The target was a tail tube GTA-gp10-like protein from Hyphomicrobiales, possibly a single domain of it. Its site spanned a strand from Val13 to Arg16, the nearby loop residue Val6, and a helical surface made up of Ile44, Leu51 and residues between Thr84 and Glu100. All structures and binding outcomes here were computed, and none was measured in an experiment.

Target sequence: MSTLSVNGARGEVALRVGGVDLVIAAEIGRLAAVSTALECKSFIDLYQRLLGAEVAATMAAIQHLTVKGDAGQAVQELRLTDFTACKNAFTAALMHHVGEDAGKDAAVKEGETATKKSPSPSETG

The starting design, a 65-residue minibinder with two helices, was the first running best.

Starting sequence: SNNSSELRAEIELRRANARVLERGLEDLEEKKRRSKSPRARERIARFQEHGRAAYEDHRSFLDAA

## Trial 1

Adding Ala9Leu and Ala40Pro was predicted to make binding much weaker. The binder's Ala9, in the first helix, had only grazed target Arg16, and Ala40, in the second, had no lasting partner. The variant could not be placed reliably on the target. Proline may have disturbed the helix, but its effect could not be separated from that of leucine.

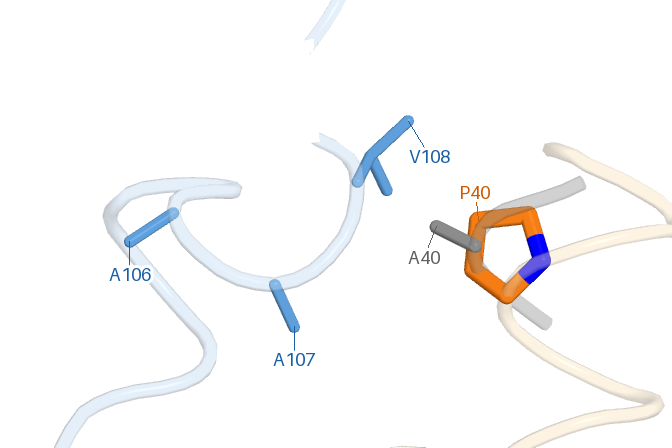
Ala40Pro near target Ala106, Ala107 and Val108, with the old side chain gray, the new one orange and target residues blue. Throughout, dashed lines are the polar contacts of just the one model drawn; a bond that most other predictions lack is treated as absent in the text.

## Trial 2

After Asn17Ser, Lys31Arg and Arg39Gln, the binder was predicted to bind far more loosely. Its Asn17 had hydrogen-bonded to the backbone of target Ala14, Lys31 had rested against target Gly99, and Arg39 had made no regular contact. No dependable complex emerged. Serine is shorter than asparagine and may not have reached the strand.

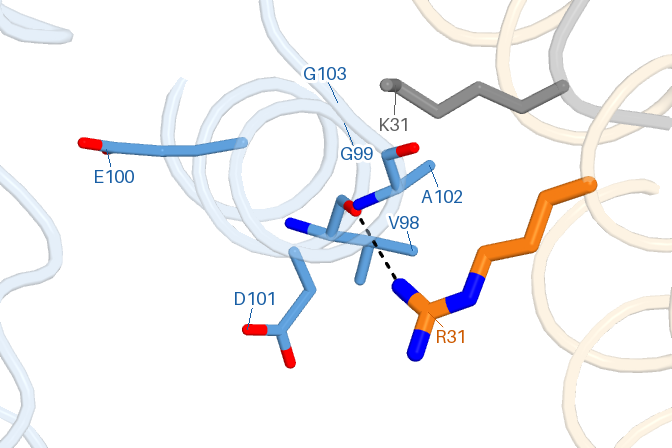
Lys31Arg beside target residues Val98 to Gly103.

## Trial 3

With Ser5Glu and Ala40Arg, the binder was expected to bind more tightly. Its position 5 stayed off the target, while position 40, previously without a partner, now brushed target Gly99 and Asp101. A positive charge near that aspartate may have helped, as might glutamate, which suits the start of a helix. The variant became the running best, and both mutations were carried forward.

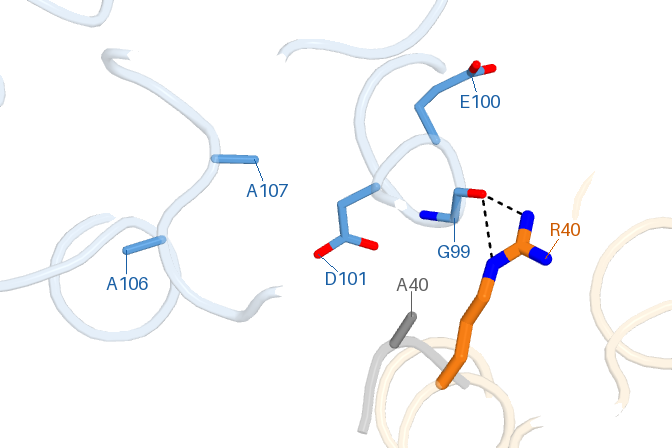
Ala40Arg near target Gly99, Glu100 and Asp101.

## Trial 4

The predicted affinity of the Ala9Met, Arg23Gln and Asp57Gln variant came out far behind the running best. The binder's Ala9 had lightly touched target Met1 and Arg16, Arg23 had been unengaged, and Asp57 had hydrogen-bonded to target Asn88. The new binding position was uncertain. Glutamine can also form hydrogen bonds, but its extra length and missing charge may have suited Asn88 poorly.

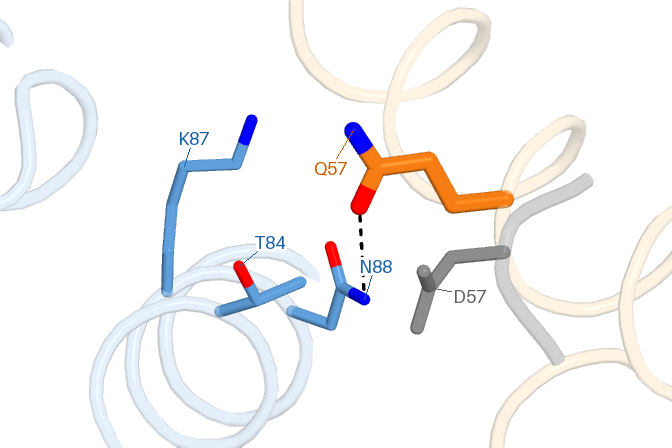
Asp57Gln beside target Thr84, Lys87 and Asn88.

## Trial 5

Modelling Ala9Val, Asp27His and Ala54His gave severely impaired binding. The binder's Ala9 had sat at the edge of the interface and Asp27 outside it, whereas Ala54 had lain against target Asn88. The prediction settled on no clear arrangement. A histidine ring may have been too large for a space filled by a methyl group.

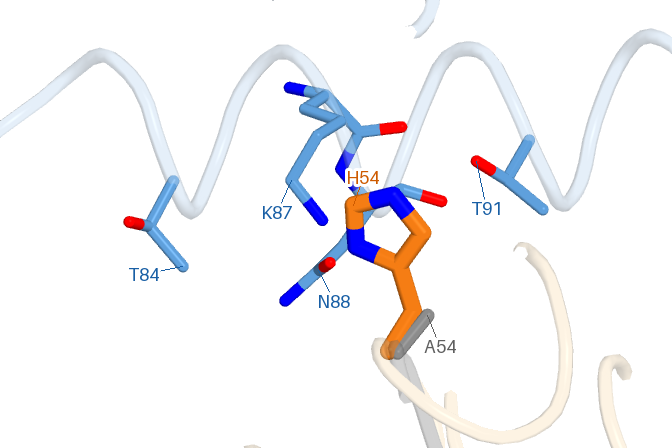
Ala54His overlaid on the earlier pose, near target Lys87, Asn88 and Thr91.

## Trial 6

Asn17Ser, Gly24Leu and Ile44Arg together were a large predicted impairment. Besides Asn17's bond to the target strand, the binder had made faint contacts from Gly24 to target Met95 and from Ile44 to target Val98. The variant had no trustworthy fit. Leucine could have crowded Met95, and arginine brought charge toward a nonpolar side chain. Both variants carrying Ser17 had now fared badly.

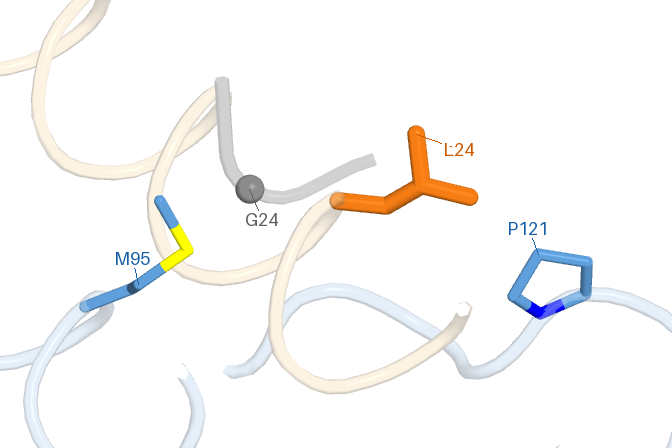
Gly24Leu overlaid on the earlier pose, near target Met95 and Pro121.

## Trial 7

Introducing Ala9Ser, Leu21Phe and Leu25Phe was predicted to weaken binding greatly. Binder Ala9 had been peripheral, but both leucines had pressed against target Met95, with Leu21 also reaching Ala92. No convincing complex formed. Phenylalanine kept the hydrophobic character, so the trouble may have been fitting two rigid rings around the methionine.

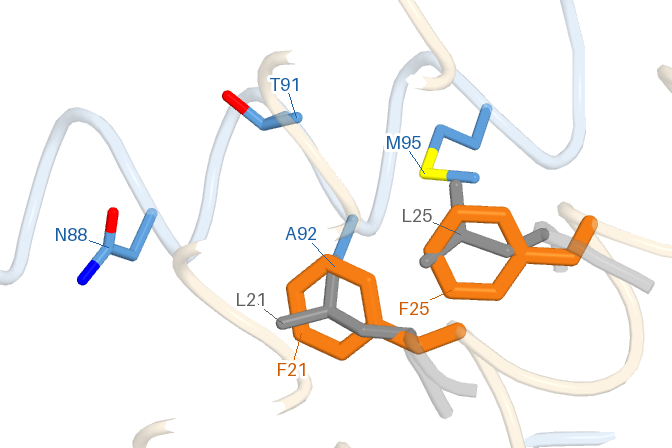
Leu21Phe and Leu25Phe beside target Ala92 and Met95.

## Trial 8

After Ala9Trp, Arg19Asn and Asp27Ser, predicted binding was much looser, and the binder's placement was unresolved. Of these first-helix residues, only Ala9 had met the target, lightly, at Met1 and Arg16. Tryptophan might have clashed there, and asparagine and serine are modest helix formers. All five replacements of Ala9 had accompanied large losses, but none was tested alone, and bulk would hardly account for serine.

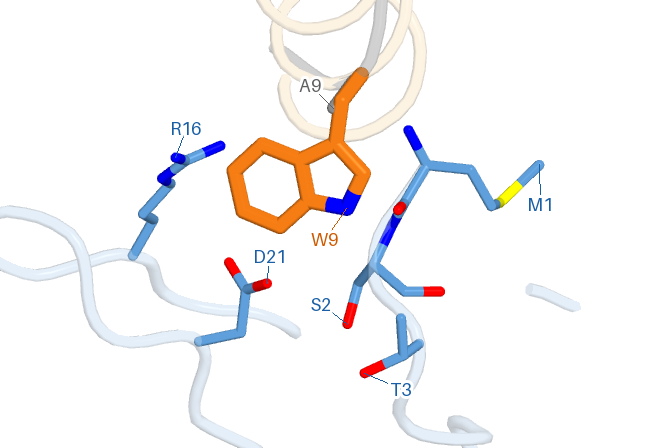
Ala9Trp overlaid on the earlier pose, near target Met1 and Arg16.

## Trial 9

With Arg8Pro and Leu21Lys, the binder was expected to bind far less tightly. Its Arg8 had no regular partner, while Leu21 had covered target Ala92 and Met95. The variant could not be positioned with confidence. Either mutation was a plausible cause, since proline interrupts helical hydrogen bonding and lysine put a charge at a nonpolar contact.

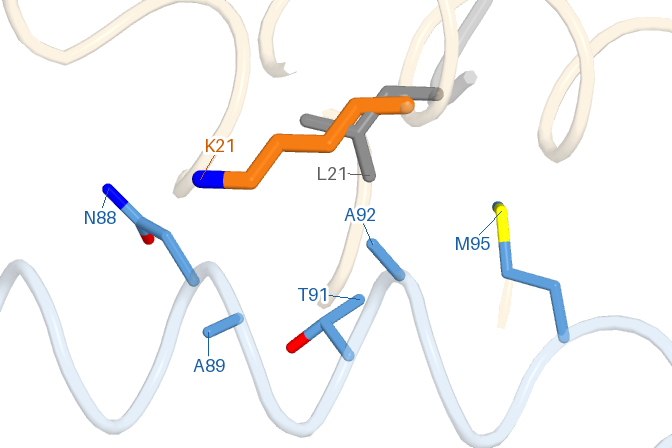
Leu21Lys overlaid on the earlier pose, near target Ala92 and Met95.

## Trial 10

The computed affinity of the Arg8Trp, Leu13Ile and Arg39Asn variant fell behind the running best. Binder positions 8 and 39 were clear of the target before and after. Leu13 had lain across target Ala14 and Leu15, but Ile13 kept only Ala14. Isoleucine branches closer to the backbone, so reduced reach along the strand may explain the loss.

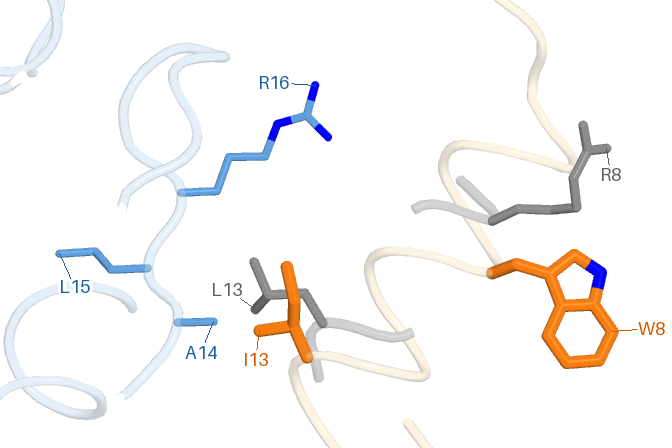
Leu13Ile and Arg8Trp, shown with target Ala14, Leu15 and Arg16.

## Trial 11

Modelling Val20Arg, Arg43Lys and Ala54Gln showed heavily impaired binding, with no reliable complex. The binder's Val20 had skimmed target Ala92, Arg43 had leaned on target Ile44, and Ala54 had met target Asn88. Positions 20 and 54 both grew considerably and may have held the two proteins apart.

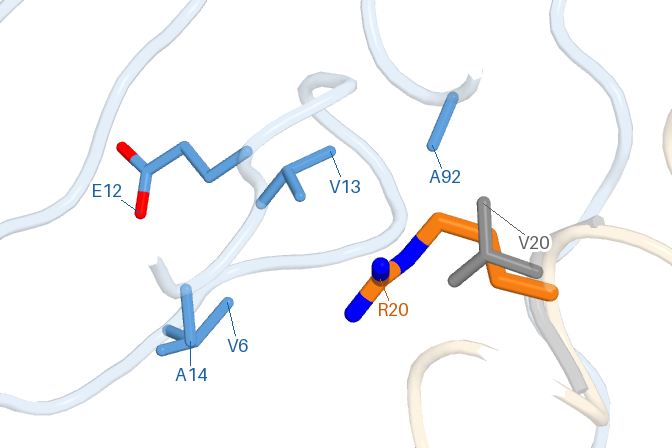
Val20Arg overlaid on the earlier pose, near target Val13, Ala14 and Ala92.

## Trial 12

Arg43Phe with Phe47Glu was predicted to be a major setback. Binder Arg43 had contacted target Ile44, while Phe47 had nestled among target Tyr47, Leu51, Thr91, Leu94, Met95 and Val98. The variant's position was left in doubt. Replacing that ring with a carboxylate in largely hydrophobic surroundings was the likelier cause, although it was not isolated.

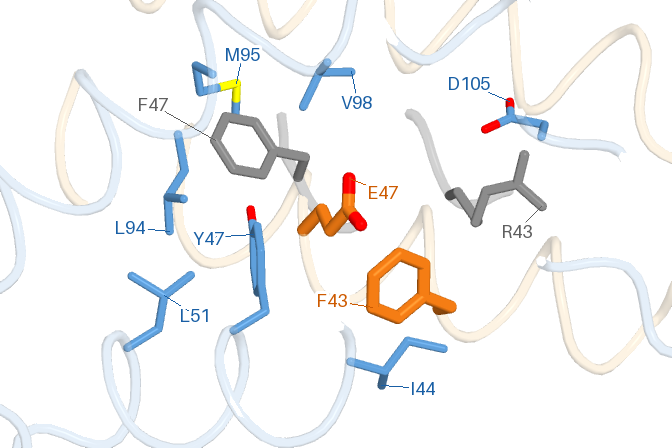
Phe47Glu and Arg43Phe among target Ile44, Tyr47, Leu51, Leu94, Met95 and Val98.

## Trial 13

Making Leu28Ala and Arg43Tyr was predicted to weaken binding. The binder's Leu28 had sat firmly against target Met95 and Val98, which alanine only grazed. Tyr43 swapped arginine's packing against target Ile44 for slight contact with Ile44 and Tyr47. Binder Leu21 also lost target Met95, and Phe47 lost target Thr91, suggesting that the loosening spread beyond the mutated positions.

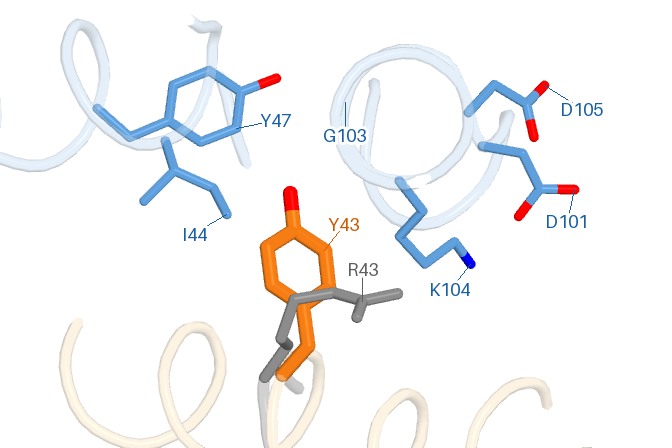
Arg43Tyr near target Ile44 and Tyr47.

## Trial 14

After Glu12Asp, Ala16Arg and Gln48Met, the binder was predicted to bind more tightly. Its Asp12 gave up glutamate's faint contact with target Met1, and position 48 remained off the interface. Binder Ala16 had lacked a partner, but arginine reached target Val6. Its long hydrocarbon stem can cover a nonpolar residue while the charged tip stays in water, a plausible but unproven source of the gain. This variant became the running best, with all three mutations carried forward.

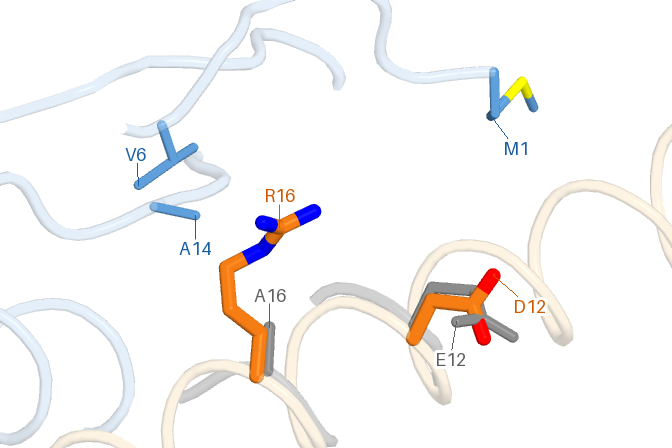
Ala16Arg and Glu12Asp near target Met1, Val6 and Ala14.

## Trial 15

With Leu28Glu and Arg40Asn, the binder was expected to bind less tightly. Its Glu28 kept only a slight hold on target Met95 and Val98, where leucine had fitted closely. Position 40 had no persistent contact in either design. The binder shifted, with its Lys31 leaving target Gly99 and its Phe47 picking up target Tyr47. Like alanine before it, glutamate probably offered too little nonpolar surface at position 28.

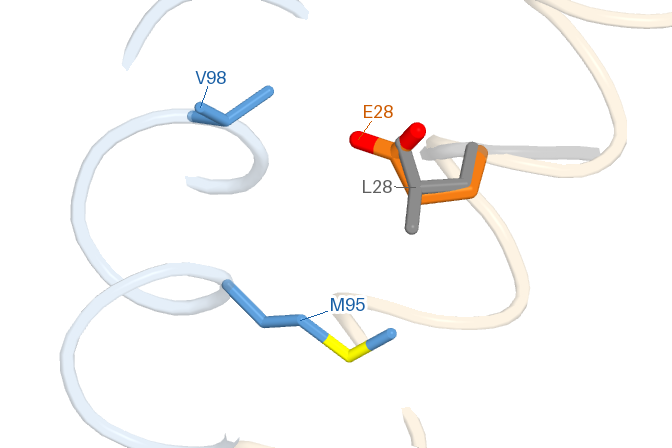
Leu28Glu beside target Met95 and Val98, with the old binder overlaid on the new pose.

## Trial 16

The modelled affinity of the Glu6Gly, Phe47Tyr and Ala54Arg variant trailed the running best by a wide margin, and its placement was uncertain. Binder Glu6 had formed a salt bridge with target Arg16, which glycine cannot do. Tyrosine added a hydroxyl to the ring lying among target Leu51, Thr91, Leu94, Met95 and Val98, and arginine replaced the small alanine facing target Asn88. Any of the three could have contributed.

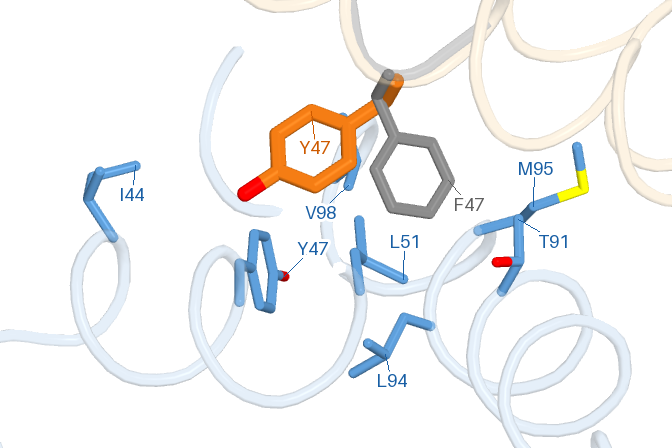
Phe47Tyr overlaid on the earlier pose, among target Leu51, Thr91, Leu94, Met95 and Val98.

## Trial 17

Modelling Leu21Phe, Lys36Gly and Arg40Glu indicated greatly impaired binding, without a credible complex. Only binder Leu21 had been in regular contact, with target Ala92 and Met95. Phenylalanine may again have fitted poorly there, though glycine could have loosened the loop between the helices, and Glu40 reversed a charge near an acidic stretch of the target.

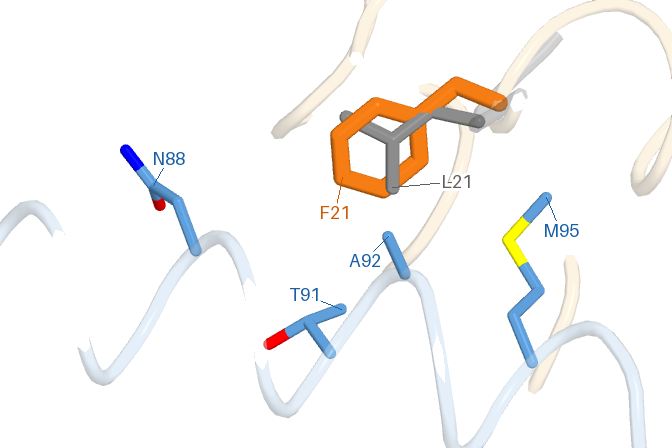
Leu21Phe beside target Asn88, Thr91, Ala92 and Met95.

## The best design

The best design came from trial 14 and carried Ser5Glu, Glu12Asp, Ala16Arg, Ala40Arg and Gln48Met. It was predicted to bind far better than the starting design, through a confidently modelled interface.

Final sequence: SNNSEELRAEIDLRRRNARVLERGLEDLEEKKRRSKSPRRRERIARFMEHGRAAYEDHRSFLDAA

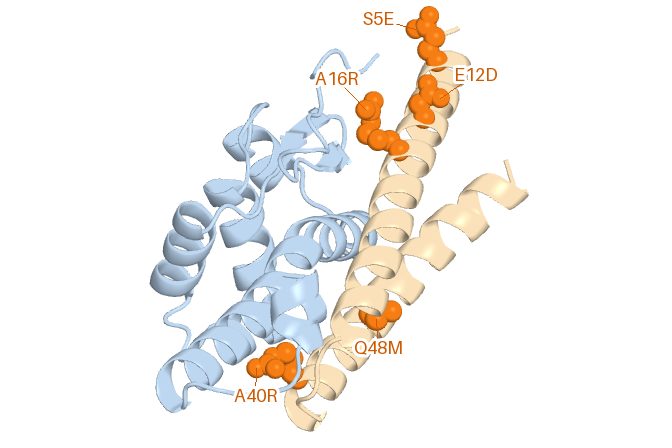
The final complex, with the target pale blue, the binder pale orange and side chains that differ from the start as orange spheres.

## What the target wanted

Because mutations always came in groups, the preferences at single positions were inferences. The predictions favored a hydrophobic center around target Met95, with binder leucines at 21, 25 and 28 and Phe47 reaching target Leu51, Leu94 and Val98. Binder Lys31, Arg43 and His50 flanked it, against target Gly99, Ile44 and Leu51 respectively.

Along the target strand, they favored binder Leu13 over Ala14 and Leu15, Asn17 bonding to the Ala14 backbone, and acidic Glu6 opposite the target's Arg16. Facing target Asn88, they favored small Ala54 and hydrogen-bonding Asp57. Both predicted gains left the central residues intact and included an arginine at the rim, at binder position 40 or 16.

The predictions argued against charged or polar replacements at binder positions 21, 28 and 47, phenylalanine at 21, alanine at 28, serine at 17, larger residues at 54, replacing Ala9, and proline in either helix.